A minibinder for an abalone C-type lectin domain

Our starting design is a 64-residue minibinder that lays the edge of its β-sheet along a strand of the target, the Haliotis protein C-type lectin domain family 6 member A-like. The structures and changes in binding we will discuss all come from calculation, not experiment.

Target sequence: MSKECVLYQRSVSTTDDFTISPSVTVYGVCPSGFSVLHRRCIKIVTDRLNWNAAKELCRGHGAELITLESQAKMSTFRDLMLADGYGSYNDYFWCGASEVNGVWQWIDGETFSSNSDLWCDNQPGGANEHCTMIRKETFNCFHDELCDSNHPFVCEIEI

Starting design: MSKDRKIAFIFPDEEDPDYLFINLIEKINGETKSIILRAPAEPELVKEIVKQLRKKGYEVKIVR

Predicted complex (target, then binder):
């Protein structure tokens, strides 16, 4: 039973001159300036904006603030951020969740518990901190923060 | 000046274990290009994919 690695492969436009095998297919392509994260495209924005301004900037590009709704997605996000050199970046990043009427919810309206294991230890903490950010350096859990604070952020488009 | 880099993440297709995904990310002269490829999870093919990616200058990370 032989496997034939044949150079019957269409070139992929986003990685010029890349050709591997006819059994490898293009699943999706991210817009210019976006990096792929699993089956989504993300853009890390180092300009510092408050939460609402960050959200609107993402929407202006046809994106949303990133949602990190599972440990699996958060772990992959961490690997991408560390590989891209953000482990020494000394600031937290806005994410797409906020507290509305005492209930935490993702930007699409799905709710999640203040007791979720996605929160860092002792978080959420502040009574007036109604917006979420991913912990600096480790990128493995959430903090809450004052929505008017200026921070970098991550935009996301689903493929 | 931004640092050029090429990185590939290879991870399983959780919906079909006979396949895997390959996330290719290139940052060249400050411009980011990225693509998602899908391939059979065959050991011989995977070994050749990794070899070709490294030959093209990719840092390859296999994600479990």
């Amino acid at each position: 039973m032989s496997k034939e690695c044949v150079l019957y492969q269409r070139s992929v436009s986003t990685t010029d001159d890349f050709t591997i095998s006819p059994s490898v297919t293009v699943y999706g392509v991210c817009p210019s300036g976006f990096s792929v994260l699993h089956r989504r495209c993300i853009k890390i924005v180092t300009d510092r904006l408050n939460w609402n301004a960050a959200k609107e900037l993402c929407r202006g590009h046809g994106a949303e603030l990133i949602t990190l709704e599972s440990q699996a997605k958060m772990s992959t996000f961490r690997d991408l951020m560390l590989a891209d050199g953000y482990g020494s970046y000394n600031d937290y990043f806005w994410c797409g969740a906020s507290e509305v009427n005492g209930v935490w919810q993702w930007i699409d309206g799905e709710t999640f518990s203040s007791n979720s294991d996605l929160w860092c230890d002792n978080q959420p903490g502040g009574a007036n901190e109604h917006c979420t950010m991913i912990r600096k350096e480790t990128f493995n859990c959430f903090h809450d923060e004052l929505c008017d604070s200026n921070h970098p952020f991550v935009c996301e488009i689903e493929i | 000046m931004s640092k050029d880099r090429k990185i590939a993440f290879i991870f399983p297709d959780e919906e079909d274990p006979d396949y895997l995904f390959i996330n290719l990310i290139e940052k060249i002269n400050g411009e980011t290009k990225s693509i998602i490829l899908r391939a059979p999870a065959e050991p011989e093919l995977v070994k050749e994919i990794v070899k070709q990616l490294r030959k093209k200058g990719y840092e390859v990370k296999i994600v479990r």

The binder's third strand makes backbone hydrogen bonds with target Thr25, Tyr27, Gly28, Cys30 and Gly33. On one side, the binder's first strand reaches the target helix bearing Asp79 to Asp84, and its second strand meets target Val36, His38 and Arg39. On the other, the binder's helix rests against target Phe18 and Ile20. Each variant mutates the working design, meaning the best binder so far, and is compared with it.

Variant 1. We begin with Glu31 to Gln and Leu53 to Phe. Glu31, on the third strand, only grazes target Ser32, while Leu53, in the helix, leans on target Phe18. The pair is predicted to impair binding. The model cannot place this variant reliably, so there are no new contacts to read. A larger ring may crowd target Phe18, but we cannot separate that from the lost charge.

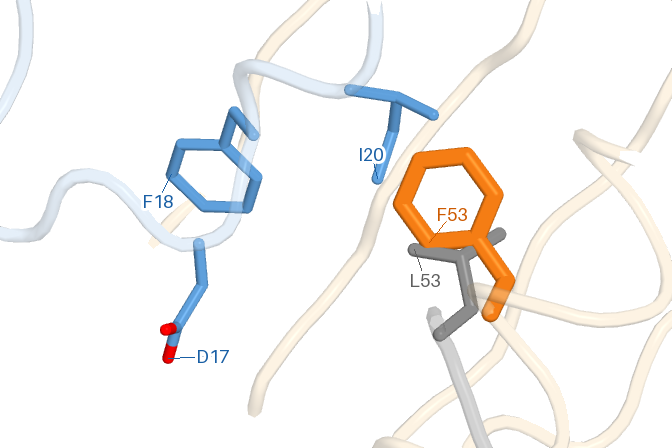
Leu53 to Phe near target Asp17, Phe18 and Ile20, with the old side chain gray, the new one orange and target residues blue. In every panel, a dashed line is a polar contact in that particular model; a bond that most other predictions lack is treated as absent in the text.

Variant 2. Next come Arg5 to Lys and Thr32 to Arg. Arg5, on the first strand, forms a salt bridge with target Asp84 and hydrogen-bonds to the backbone of Ala83. Thr32, on the third, pairs with target Gly33 and touches Ser35. The calculation disfavors this variant. Its placement is again uncertain, and either mutation could be responsible.

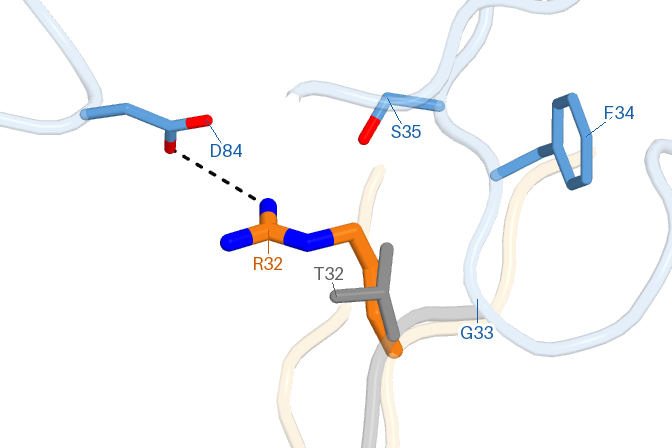
Thr32 to Arg, with target Gly33, Phe34, Ser35 and Asp84.

Variant 3. Now we change neighbors on the third strand, Ile35 to Leu and Ile36 to Tyr. Ile35 faces target Val12, Val26 and Val29. Ile36 pairs with the backbone of target Tyr27 and Gly28, its side chain among Tyr27, Val36, Arg39 and Ile159. This variant outperforms the start in silico and becomes the working design. Leu35 keeps the same partners, while Tyr36 preserves the pairing and adds contact with target Gly28. Binder Arg38 also gains a hydrogen bond to target Tyr27. The strand probably fits more snugly, though the credit belongs to the pair.

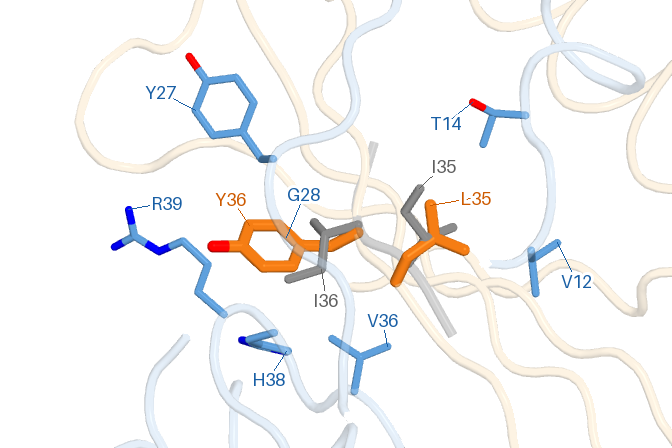
Ile35 to Leu and Ile36 to Tyr, with target Val12, Tyr27, Gly28, Val36 and Arg39.

Variant 4. We try Tyr36 to Pro, where the tyrosine pairs with target Tyr27 and Gly28 and reaches Val36 and Arg39. Binding is predicted to suffer. The backbone bond to target Gly28 disappears, as does the one between binder Ser34 and target Cys30. Proline has no amide hydrogen to donate, so it likely loosens the strand pairing.

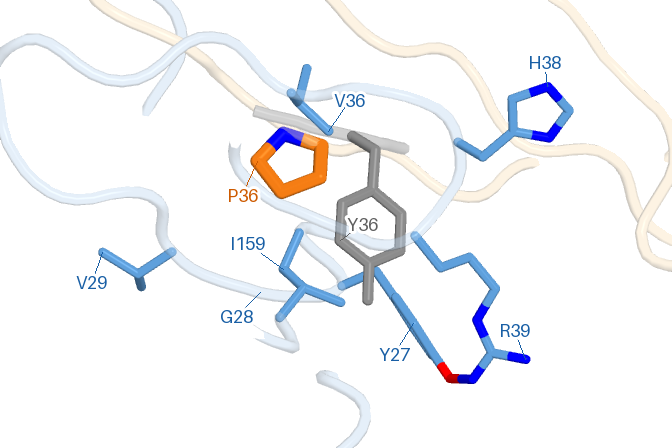
Tyr36 to Pro, with target Tyr27, Gly28, Val36, Arg39 and Ile159.

Variant 5. At the binder's N-terminus we make Met1 to Gly, replacing a residue with no lasting target contact. The calculation favors it, and we carry it forward. Glycine makes no lasting contact either, so the interface does not explain the gain.

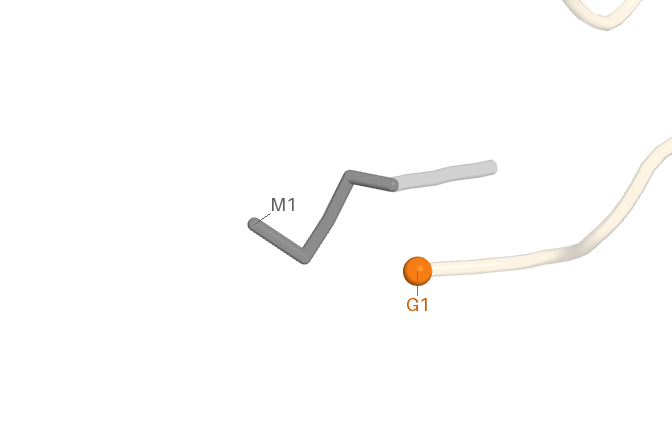
Met1 to Gly, with the old binder laid onto the new pose and no target residue near enough to draw.

Variant 6. Here the mutation is Tyr36 to His. In the current model, the tyrosine lies against target Tyr27, Gly28, Val36, Arg39 and Ile159. The variant underperforms by a wide margin in silico. Histidine keeps the strand pairing and adds a hydrogen bond to the backbone of target His38, although binder Asn23 no longer nestles against that residue. Perhaps the polar ring is a poor match for a largely nonpolar site.

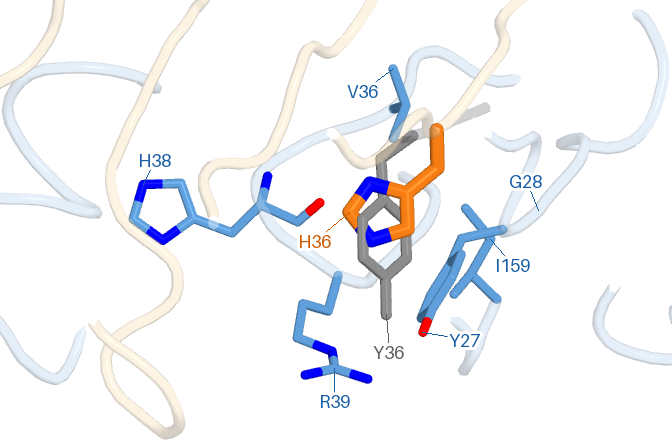
Tyr36 to His, with target Tyr27, Val36, His38, Arg39 and Ile159.

Variant 7. We combine Phe11 to Tyr with Leu35 to Ile. Phe11, on the first strand, touches target His38, and Leu35 now contacts target Tyr8 and Val29. Together they are predicted to impair binding. Tyr11 adds a hydrogen bond to the backbone of target His38, and Ile35 trades target Tyr8 for Thr14. The hydroxyl may not repay the cost of leaving water, or isoleucine may fit less well.

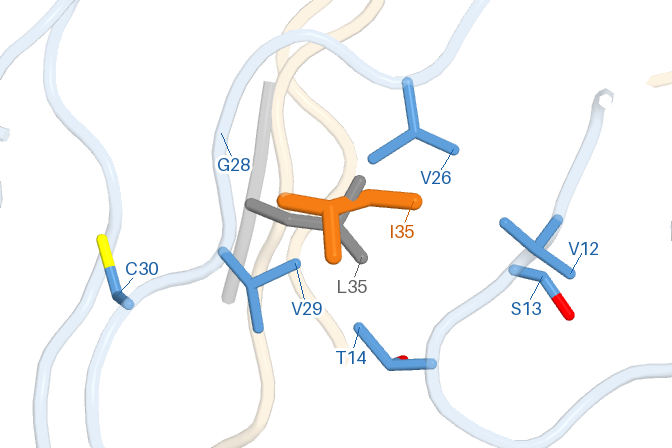
Leu35 to Ile, with target Val12, Thr14, Val26 and Val29.

Variant 8. In the binder's helix we make Leu45 to Pro, at a residue that just brushes target Ser21 and Ser23. This is disfavored by the calculation. The proline has no persistent target contact, although a few contacts appear elsewhere. With so little touching to lose, the likelier cost is a disturbed helix.

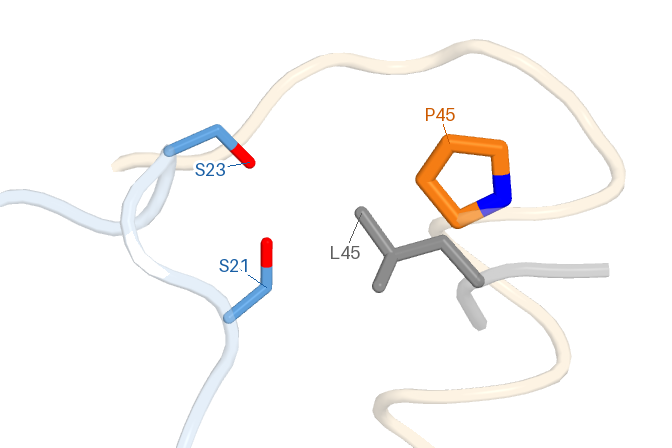
Leu45 to Pro, with target Ser21 and Ser23.

Variant 9. Back on the third strand, we make Ser34 to Thr. The serine pairs with target Cys30, hydrogen-bonds to the backbone of Phe34 and Val36, and sits against Ser35 and Val36. The mutation is predicted to impair binding severely, and no dependable binding geometry emerges. Threonine keeps a hydroxyl, so the inference is that this spot has no room for its extra methyl group.

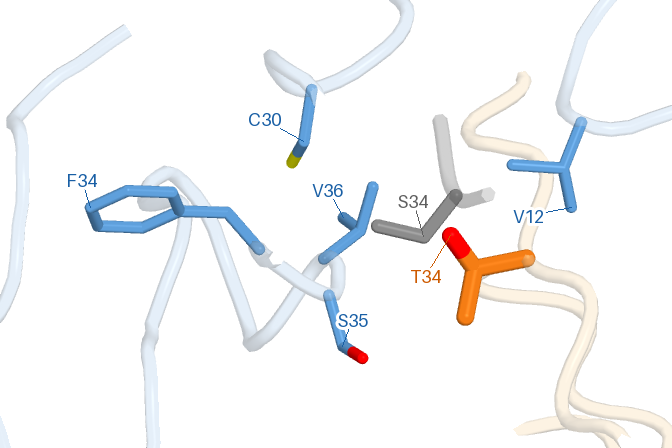
Ser34 to Thr, with target Cys30, Phe34, Ser35 and Val36.

Variant 10. Now consider Phe21 to Tyr with Arg38 to Trp. Phe21, on the second strand, contacts target Tyr27 and Arg39. Arg38, on the third, pairs with target Thr25 and both touches and hydrogen-bonds to Tyr27. The calculation strongly disfavors the combination and leaves its position unresolved. Added bulk around target Tyr27 is a plausible cause, but neither mutation is isolated.

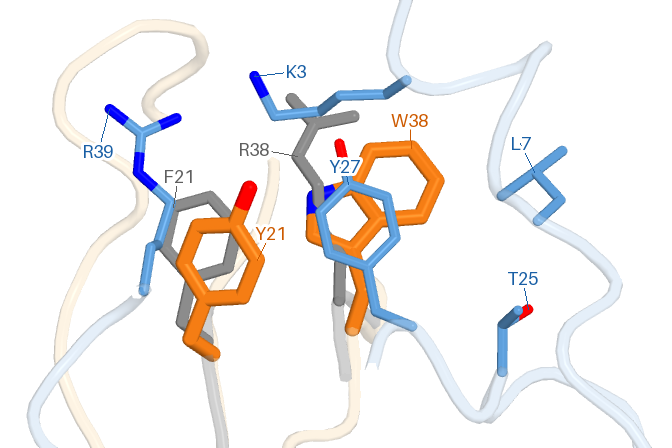
Phe21 to Tyr and Arg38 to Trp, with target Thr25, Tyr27 and Arg39.

Variant 11. In a binder loop we make Glu15 to Ile. The glutamate formed a salt bridge with target Arg39 at the start, but now only skims it. This variant badly underperforms in silico, with no trustworthy model of the complex. So faint a contact hardly explains that; a β-branched, nonpolar residue may instead distort the loop.

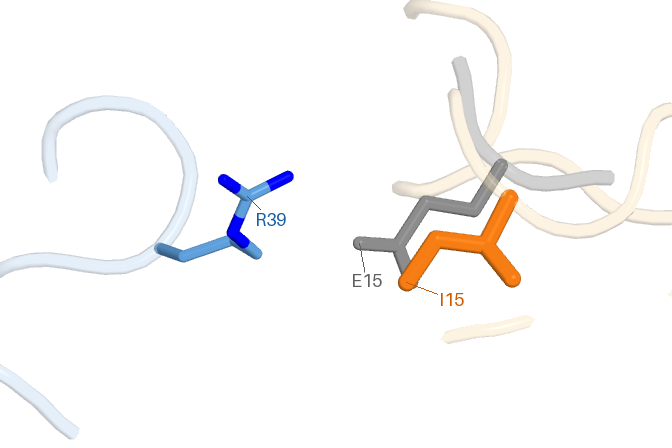
Glu15 to Ile, with target Arg39.

Variant 12. We take Tyr36 to Leu, in the site lined by target Tyr27, Gly28, Val36, Arg39 and Ile159. Leucine is predicted to improve binding and enters the working design. It keeps the backbone pairing and still meets target Tyr27, Arg39 and Ile159. Farther off, binder Lys61 gains a salt bridge with target Asp79, and Val63 reaches target Ala72. A compact nonpolar side chain may let the whole sheet settle better.

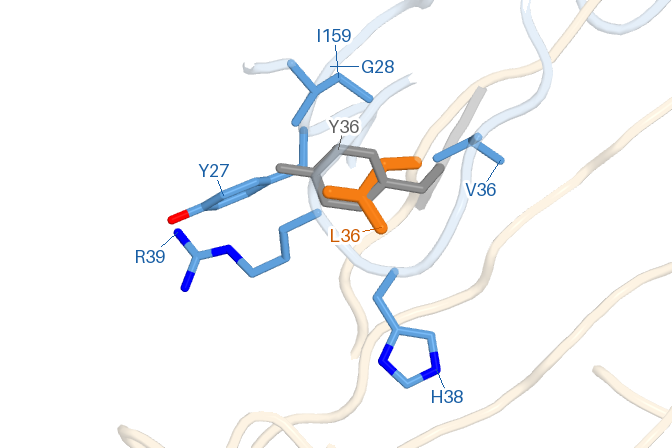
Tyr36 to Leu, with target Tyr27, Gly28, Val36, Arg39 and Ile159.

Variant 13. We pair Phe21 to Trp with Leu36 to Tyr, at positions that both touch target Tyr27 and Arg39. The calculation prefers the working design. Both new rings keep those partners, but the salt bridges from binder Glu15 to target Arg39 and binder Lys61 to target Asp79 are lost. Undoing the previous gain could account for the result, so tryptophan's own effect stays unknown.

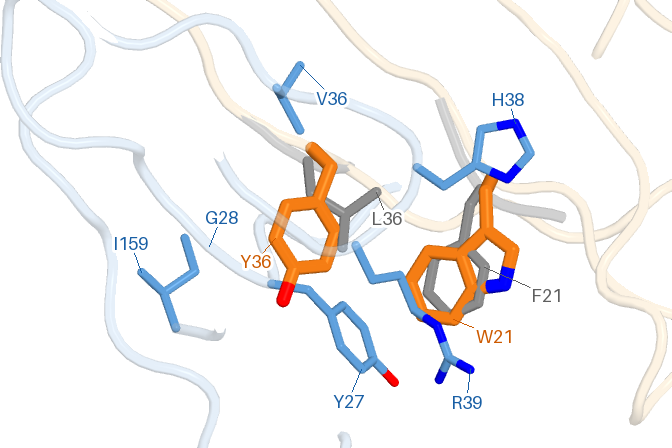
Phe21 to Trp and Leu36 to Tyr, with target Tyr27, Val36, Arg39 and Ile159.

Variant 14. The mutations are Arg5 to Tyr and Ile25 to Asn. Arg5 touches target Ala83 and forms its salt bridge with Asp84, while Ile25, on the second strand, rests on target Val36. The variant outperforms the working design in silico and replaces it. Tyr5 lies across target Leu80, Ala83 and Asp84. Asn25 hydrogen-bonds to the backbone of target Val36 and reaches Ser35 and Leu80, and the binder's N-terminus now meets target Gly85 and Tyr86. Broader coverage here seems to outweigh the salt bridges lost at binder positions 5 and 61, though we cannot divide the credit.

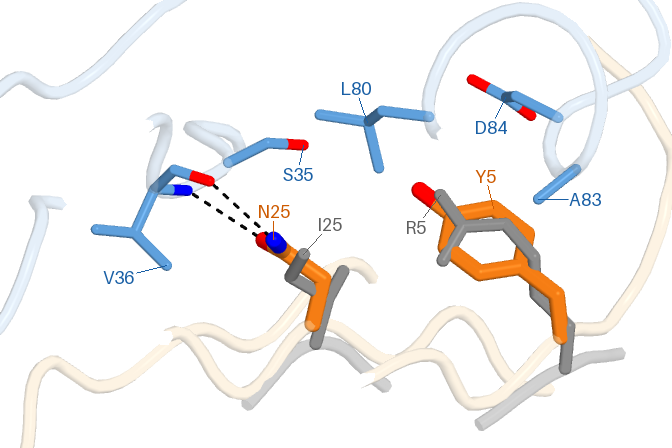
Arg5 to Tyr and Ile25 to Asn, with target Ser35, Val36, Leu80, Ala83 and Asp84.

Variant 15. We make Glu15 to Met and Lys33 to Arg. Glu15 again has its salt bridge with target Arg39, and Lys33, on the third strand, hydrogen-bonds to target Ser13 and touches Thr14. Predicted binding is essentially unchanged, so we keep the working design. Neither new residue holds a target contact, while binder Ser34 regains the pairing with target Cys30 that it lost in the previous variant. The old contacts look dispensable or compensated, which suggests that isoleucine's trouble at position 15 went beyond lost charge.

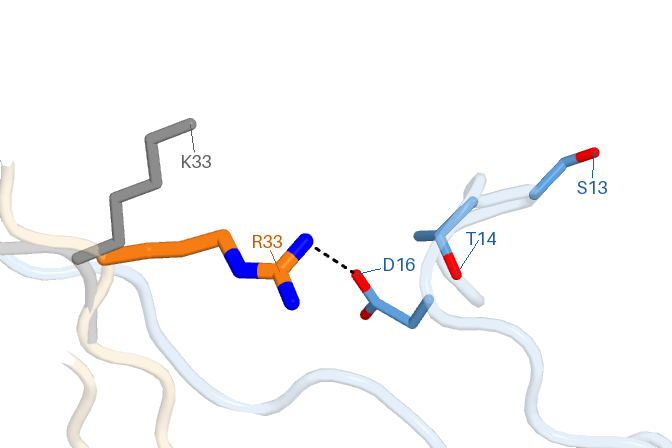
Lys33 to Arg, with target Ser13, Thr14 and Asp16.

Variant 16. We make Leu53 to Val, where the helix meets target Phe18. The two perform about equally in silico, and leucine stays. Valine still touches target Phe18, so a smaller aliphatic side chain apparently suffices.

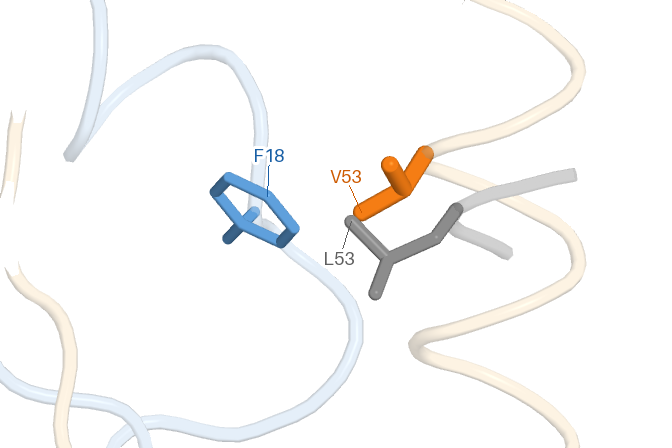
Leu53 to Val, with target Phe18.

The best design overall is therefore variant 14, carrying Gly1, Tyr5, Asn25, Leu35 and Leu36. It is predicted to bind far better than the start, with a confidently modelled interface.

Final design: GSKDYKIAFIFPDEEDPDYLFINLNEKINGETKSLLLRAPAEPELVKEIVKQLRKKGYEVKIVR

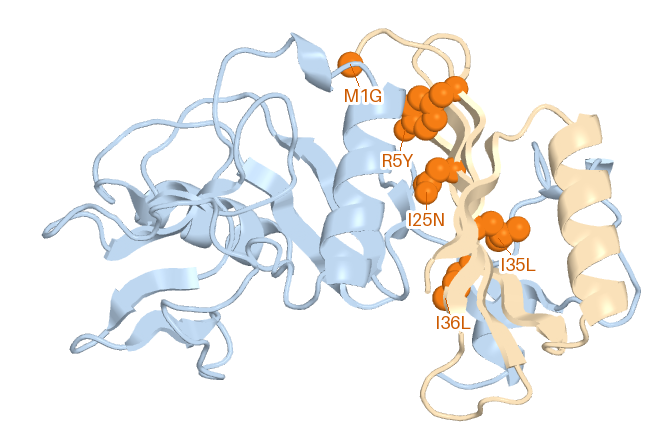
The whole final complex, with the target pale blue, the binder pale orange and side chains that differ from the start as orange spheres.

So what does this target want? The predictions favor an intact binder strand paired with target Thr25, Tyr27 and Gly28. Along it, they favor a small serine at 34 and nonpolar residues at 35 and 36, with leucine the best tried at 36. Toward target Val36 and the Leu80 to Asp84 stretch, they favor Tyr5 and Asn25 together. The favored design also keeps binder Phe11 by target His38, Phe21 and Arg38 around target Tyr27, and an aliphatic residue at 53 against target Phe18.

The predictions argue against proline at binder position 36 or 45, histidine at 36, threonine at 34 and isoleucine at 15. Larger rings at 21, 38 and 53 deserve caution, though they were tried only in combinations. Throughout, the calculation seems to reward a close fit more consistently than any one salt bridge or added hydrogen bond.